The target is arsenate reductase from unclassified Flavobacteriaceae: MLHVFHNPRCKKSREAILFLKEKNLKFTEILYIKNGLSKDIIQSILEKLRIEPKDLLRTQEKIWKESYKNKNLNKKKLIDIIIEHPKLLERPIIISHDSGIIGRPIERLKSFIKSSKF

The starting binder is a nanobody (VHH), numbered sequentially along its chain: DVQLVESGGGLVQAGGSLRVSCAASGRTSSIYVRGWFRQAPGKEREFVAAISRSGDNTYYADSVKGRFTISRDSAKNTVYLQMNSLKPEDTAVYYCAADYLNIPWLVGQPEFYEYWGQGTQVTVSS

The two are predicted to dock like this:
Amino acid sequence: MLHVFHNPRCKKSREAILFLKEKNLKFTEILYIKNGLSKDIIQSILEKLRIEPKDLLRTQEKIWKESYKNKNLNKKKLIDIIIEHPKLLERPIIISHDSGIIGRPIERLKSFIKSSKF
Amino acid sequence: DVQLVESGGGLVQAGGSLRVSCAASGRTSSIYVRGWFRQAPGKEREFVAAISRSGDNTYYADSVKGRFTISRDSAKNTVYLQMNSLKPEDTAVYYCAADYLNIPWLVGQPEFYEYWGQGTQVTVSS
């Protein structure tokens, strides 16, 4: 079973959902814009994806450019910023029990599903 | 890769107490939440309680708040459910569940959880 961090207003996030449905894969949708994020959630994403907090950031967002661009921010502060502003989290994120990916472009998701024997 | 084994079920009189346990084995470091669900005959599986990996977050169904306490022993990879002031309506098979994410608004939903134990019977007599 997969968990998908999904933003319904994002085309690439919706493409991922449609692909998983077409493959008849069992998954849950995590609507993190509506429900928010926590430190536990972000830490589990980082662990499964094996990436750094900076790699989760959507640095093109207005709030990032206006408030945090050009600041020297450590990893803990980056996590706090993503929690405060969930739209800064890159999407979609697809997580299995032991690994995960940022599912954009859609080819990364396709490769992830193929290699994971889903 | 994760196995959950419940224990400690049994017969107890109404008003009594019982503690059930959920031991985890295998790839336990990947577990971020453990929960308890219960199912009475002819009813759907319902949420009872859940606890985060750190123990900092606990969640309870309204029907058990103030009577049941969920706790953990990280050294033993074991989660406990202390059930006090038991009522006949608490009679059910109690299932341990676990997942590799802790999503607070989903912890009450059985479909959220990847891993399940076989269950332990709790019977509360009047």

All structures and binding effects described here are computational predictions, not measurements.

R53K/Y100F/F112L, spanning CDR2 and CDR3, makes predicted binding much weaker than that of the starting design. The binder's Y100 lies against target H3, K48, I95, S96 and H97 and hydrogen-bonds to the backbone of M1 and I95. F100 keeps the packing but has no hydroxyl for those bonds, and its own backbone bonds to target S44. L112 only grazes target H3, where F112 sits snugly, and K53 loses a faint contact with target E47. This variant cannot show which mutation is costly, and the starting design remains the parent.

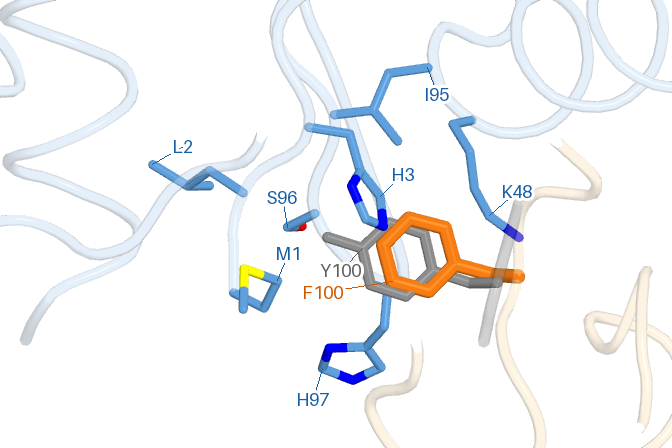
Y100F beside target M1, H3, K48, I95 and H97, with the old side chain in gray, the new one in orange and target residues in blue. In every panel, a dashed line is a polar contact in that particular model; the discussion ignores those that don't recur across predictions.

With S30G/E114A, predicted binding is stronger. In CDR1, S30 only brushes target K48 and H97, whereas G30 makes a backbone hydrogen bond to K48, perhaps because glycine lets the loop bend more freely. In CDR3, A114 rests on target M1 as the glutamate does, without the charge. The binder's R27 and Y115 also gain hydrogen bonds to target H97. Either mutation could be responsible, and both carry forward in the new parent.

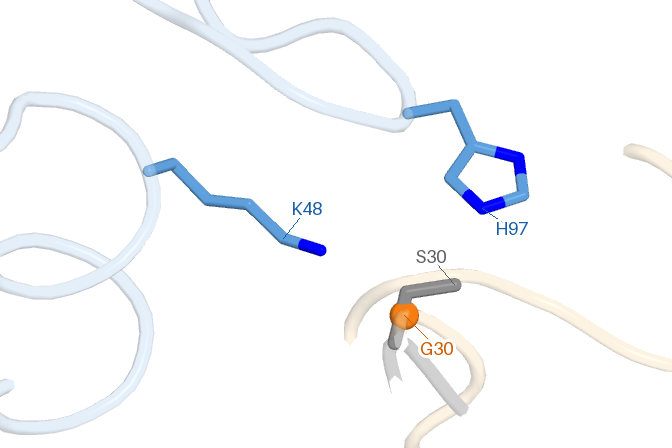
S30G, shown with target K48 and H97.

R34M/P110E/E111N strengthens predicted binding further and becomes the parent. Neither position 34 in CDR1 nor position 110 in CDR3 is in lasting contact with the target, before or after, and N111 stays on the fringe of target M1 and T28 just as E111 does. The contacts do not explain the gain.

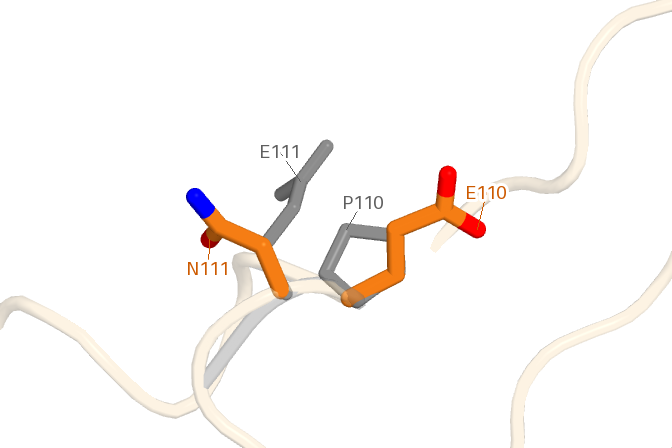
E111N and P110E, with no target residue near enough to draw.

Y32S/D99W leads to far weaker predicted binding. In the parent, Y32 of CDR1 leans on target S44 and hydrogen-bonds to E47, while D99 of CDR3 touches and hydrogen-bonds to target H3. The variant cannot be placed reliably on the target, so its contacts are unknown. A bulky tryptophan may not fit where a small acid meets the histidine, but its effect cannot be separated from that of the serine.

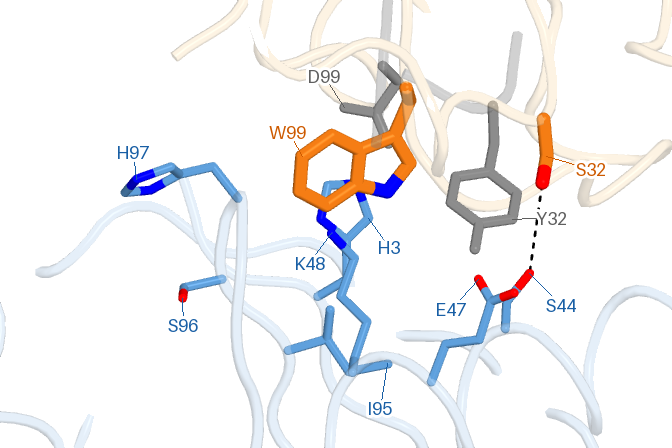
D99W and Y32S with nearby target residues, including H3, S44 and E47.

Predicted binding is also much weaker for G30A/Y100H/F112H, which has no dependable modelled arrangement on the target. The mutations alter the glycine that bonds to target K48 and both rings that meet target H3. Histidine is smaller and more polar than tyrosine or phenylalanine and may cover this surface poorly, although alanine could also restrict CDR1.

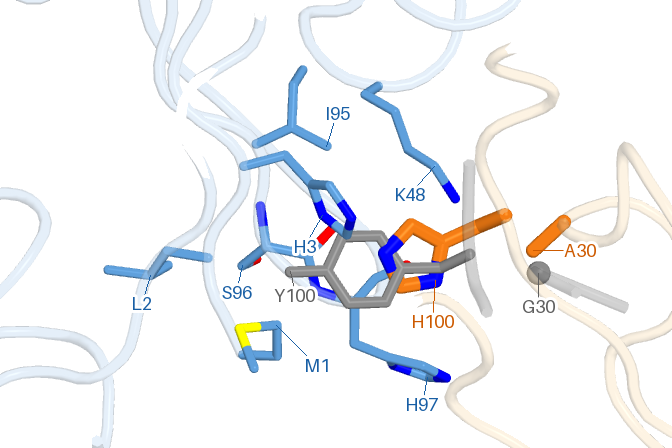
Y100H and G30A near target M1, H3, K48, I95 and H97.

Y100T/Y113R, both in CDR3, sharply weakens predicted binding. T100 hydrogen-bonds to target H3 and, through its backbone, to K48, but of the tyrosine's broad packing only the contact with H97 survives. R113, like Y113, hardly reaches target M1. The binder's D99 and A114 also lose their packing on target H3 and M1, respectively. A plausible reading is that new polar bonds cannot replace a large ring at position 100, though the added charge may contribute.

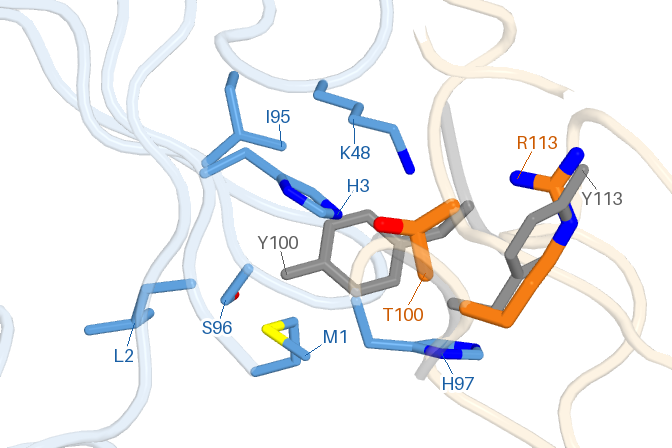
Y100T and Y113R, with target residues including M1, H3, K48 and H97.

For Y32V/I103M, predicted binding is far weaker than the parent's. V32 gives up the tyrosine's contacts with target S44 and E47. In CDR3, I103 sits on a hydrophobic patch formed by target F5, I30 and I41, and M103 keeps only I30 and I41. The binder's W105 comes away from those same isoleucines, and G30 loses its bond to target K48. Flexible methionine may support the patch less well than branched isoleucine, but neither mutation is tested alone.

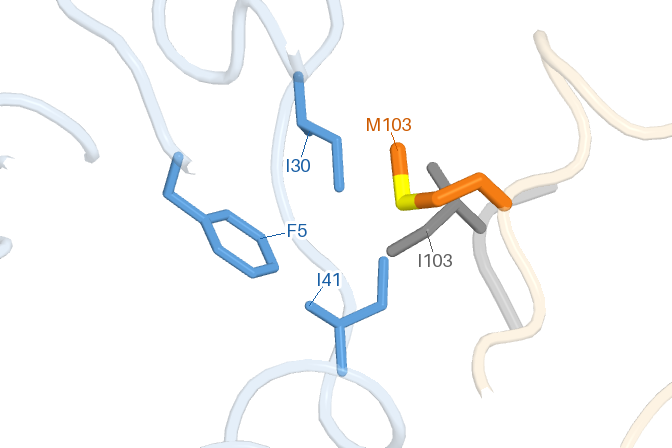
I103M against target F5, I30 and I41.

G30S/M34R/W105Y, which includes two returns to starting residues, gives weaker predicted binding. W105 in CDR3 spans target I30, N35, G36 and I41. The smaller Y105 keeps I30 and N35 and hydrogen-bonds to the backbone of G36, but no longer reaches I41. S30 loses the backbone bond to target K48, and the bonds from binder R27 and Y115 to target H97 disappear too. This reverses gains seen with S30G/E114A, suggesting that glycine helps arrange that edge of the interface.

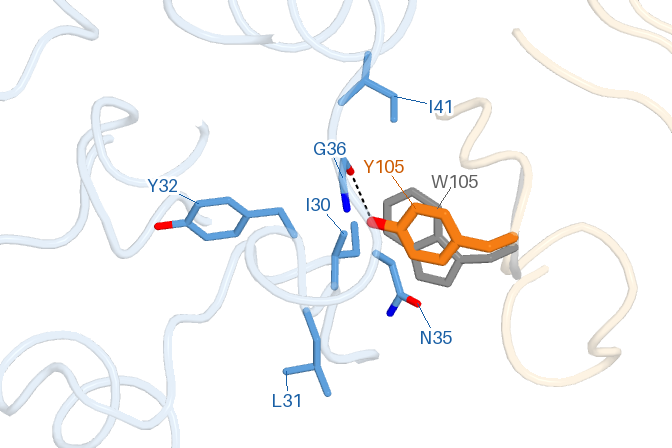
W105Y alongside target I30, N35, G36 and I41.

Y100F/F112L leaves predicted binding about the same, and the parent is kept. F100 lacks the hydrogen bonds to the target backbone but still covers target M1, H3, I95, S96 and H97. L112 lies against target H3 and adds a backbone bond to it, while the backbone of binder N111 bonds to target T28. The ring at position 100 therefore seems to matter more than its hydroxyl. The result also casts suspicion on R53K in the first variant, although that variant has a different parent.

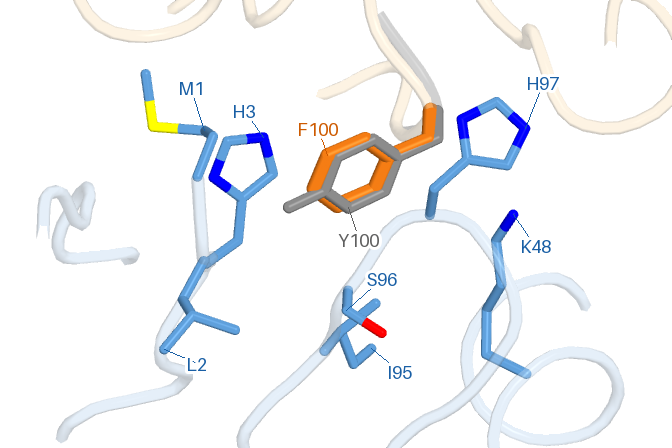
Y100F among target M1, H3, I95, S96 and H97.

I103V on its own weakens predicted binding. Valine is branched like isoleucine but one carbon shorter, and it holds target I30 and I41 while losing F5. New contacts from binder Y32 to target D40 and E47, and from Y100 to the backbone of target H3, do not make up the difference. The likely cause is less complete filling of the hydrophobic patch.

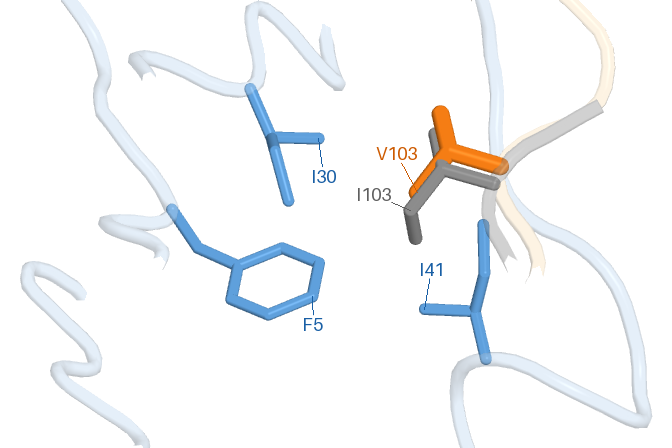
I103V, shown with target F5, I30 and I41.

Much weaker predicted binding follows from Y100R/F112Y/Y113M, all in CDR3. No trustworthy placement emerges, so only the parent's contacts offer clues. Arginine puts a flexible positive charge where a flat ring lies near target I95, K48 and H97, which is probably unfavorable. The changes at F112, next to target H3, and at the peripheral Y113 may add to the loss.

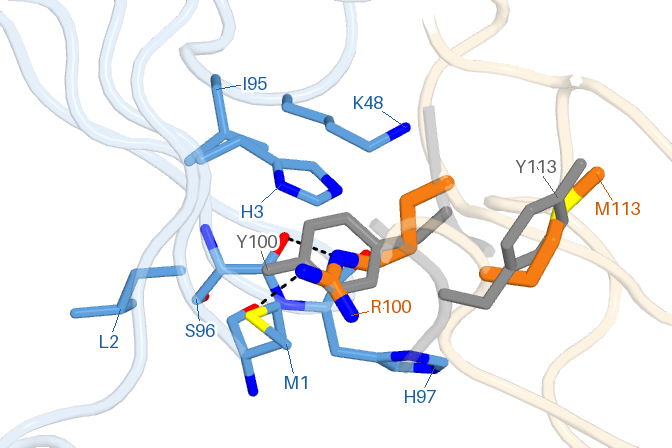
Y100R and Y113M near target M1, H3, K48, I95 and H97.

N57A/I103F is predicted to bind much more weakly. In CDR2, A57 loses only a marginal contact with target D40. F103 keeps target I30 and I41 but exchanges F5 for N35, while binder W105 loses target I30 and G36 and binder L101 loses target I95. The larger ring may intrude on the space W105 uses, so extra hydrophobic bulk need not improve packing.

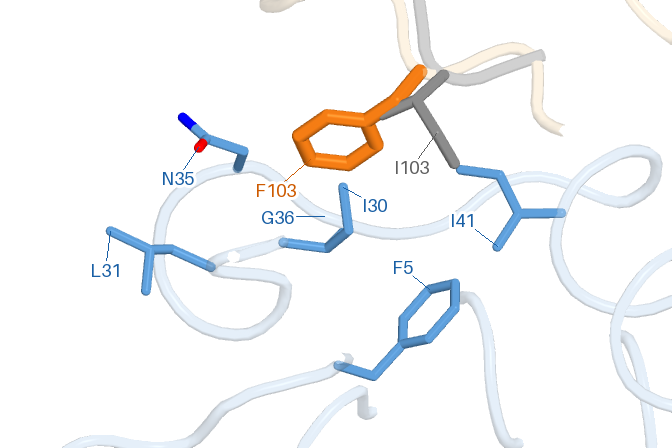
I103F beside target F5, I30, N35, G36 and I41.

The single mutation A114P makes predicted binding weaker. Proline touches target M1 just as alanine does, and binder I31 gains a contact with target H97, so the contacts give no clear reason. Proline restricts the backbone and removes an amide hydrogen, which may suit this end of CDR3 poorly.

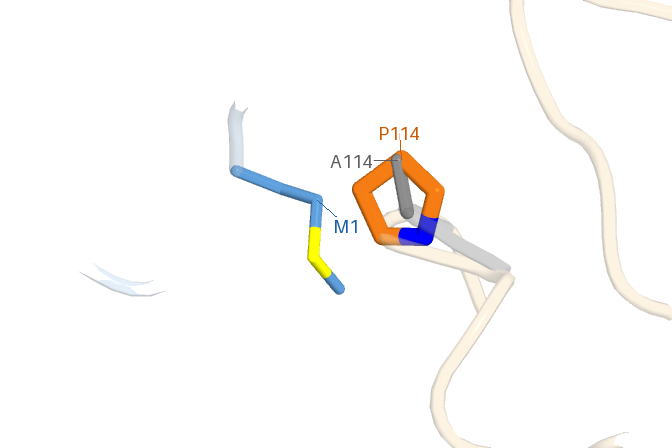
A114P next to target M1.

With Y100S/N102G, predicted binding is far weaker. S100 retains packing only on target H97 and makes a backbone bond to K48, losing the tyrosine's contacts with M1, H3, I95 and S96. Position 102 in CDR3 skims target I41 with either residue, and binder N57 gains a hydrogen bond to target D40. The resemblance to the Y100T variant points to the missing ring, though glycine may also loosen the loop.

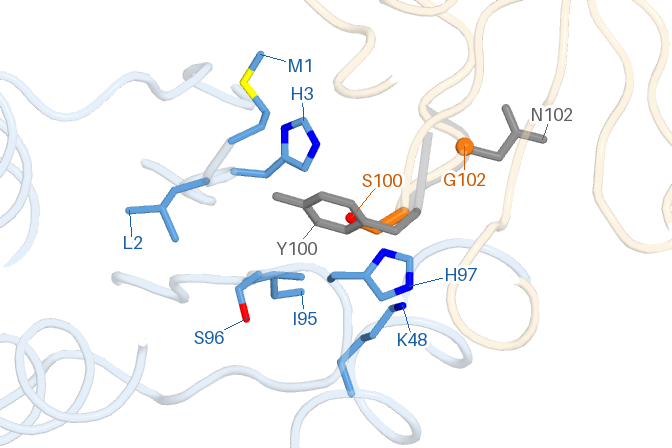
Y100S and N102G with target residues including H3, K48, I95 and H97.

Y100Q/W105Y weakens predicted binding by a wide margin. Q100 lies against target H3 and K48 and forms hydrogen bonds with S44 and the backbone of S96, but no longer packs along I95, S96 and H97. Y105 keeps only target N35, and binder L101 loses target I95. As with threonine and serine at position 100, fresh hydrogen bonds appear to be poor compensation for lost nonpolar packing, here lost at two sites together.

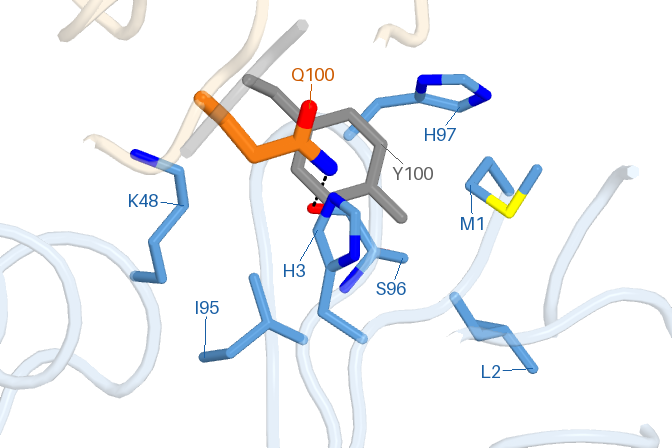
Y100Q amid target H3, K48, I95, S96 and H97.

Y32L yields stronger predicted binding and becomes the parent. L32 just grazes target S44 and cannot form the tyrosine's hydrogen bond to E47. Binder G30 and Y100 also lose their contacts with target K48, and L101 loses target F5. These losses do not account for the improvement, though leucine might let CDR1 settle more comfortably. Because the mutation stands alone, it shows that the bond to E47 is dispensable here, so losing that bond is unlikely by itself to explain the Y32S and Y32V variants.

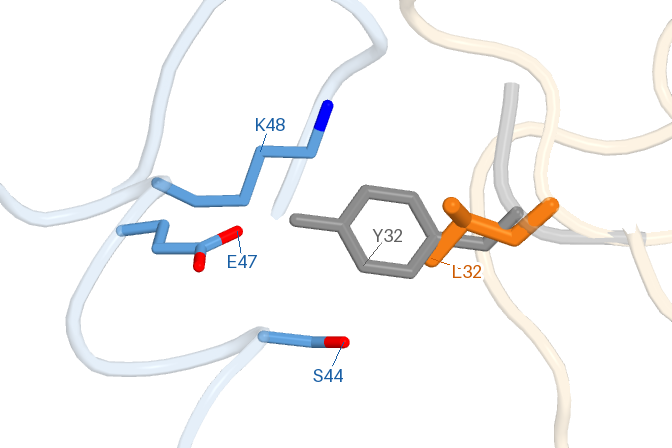
Y32L near target S44, E47 and K48.

L101I/I103L/Y113F, all in CDR3, has far weaker predicted binding than this new parent. Each mutated residue keeps its target partners: H3 and I95 for position 101, I30 and I41 for position 103, and a slight touch of M1 for position 113. However, binder W105 loses target I30 and I41, even as Y100 gains contacts with target H3 and K48. Altered branching may displace the tryptophan, which also loses packing in the I103M and I103F variants, but no single mutation can be blamed.

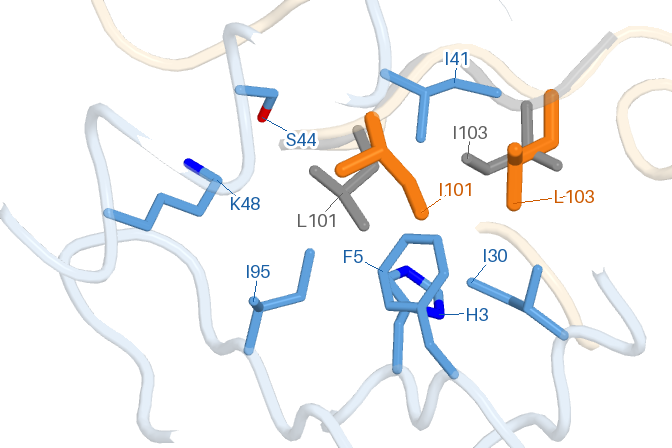
L101I and I103L with target residues including H3, F5, I30, I41 and I95.

The best design overall carries S30G/Y32L/R34M/P110E/E111N/E114A. Its predicted binding is much stronger than that of the starting design, and its interface is modelled with confidence.

Its sequence is: DVQLVESGGGLVQAGGSLRVSCAASGRTSGILVMGWFRQAPGKEREFVAAISRSGDNTYYADSVKGRFTISRDSAKNTVYLQMNSLKPEDTAVYYCAADYLNIPWLVGQENFYAYWGQGTQVTVSS

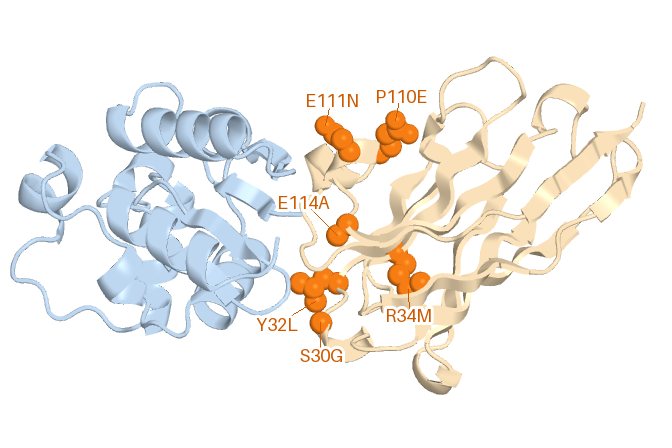
The whole final complex, with the target in pale blue, the binder in pale orange and side chains that differ from the start as orange spheres.

Against this target, the predictions favor a binder whose CDR3 covers two patches. On the first, formed by target M1, H3 and I95 to H97, position 100 needs a large, mostly nonpolar aromatic ring. Tyrosine serves, and phenylalanine is tolerated together with F112L on an improved parent. Binder D99 hydrogen-bonds to target H3, with hydrophobic L101 and F112 packed against the same histidine. On the second patch, around target I30, N35 and I41, the preferred pair is isoleucine at 103 and tryptophan at 105, and exact shape seems to count as much as hydrophobicity.

At the rim, binder R27 and Y115 hydrogen-bond to target H97, and R27 forms a salt bridge with target D98. The predictions favor leucine over tyrosine at binder position 32, G30 and A114 as a pair, and M34, E110 and N111 as a group, although several of these make little or no contact. They argue against valine at 103 and proline at 114. On the less direct evidence of combined mutations, they also argue against small, polar or charged residues at 100, tryptophan at 99, methionine, leucine or phenylalanine at 103, and a smaller ring at 105.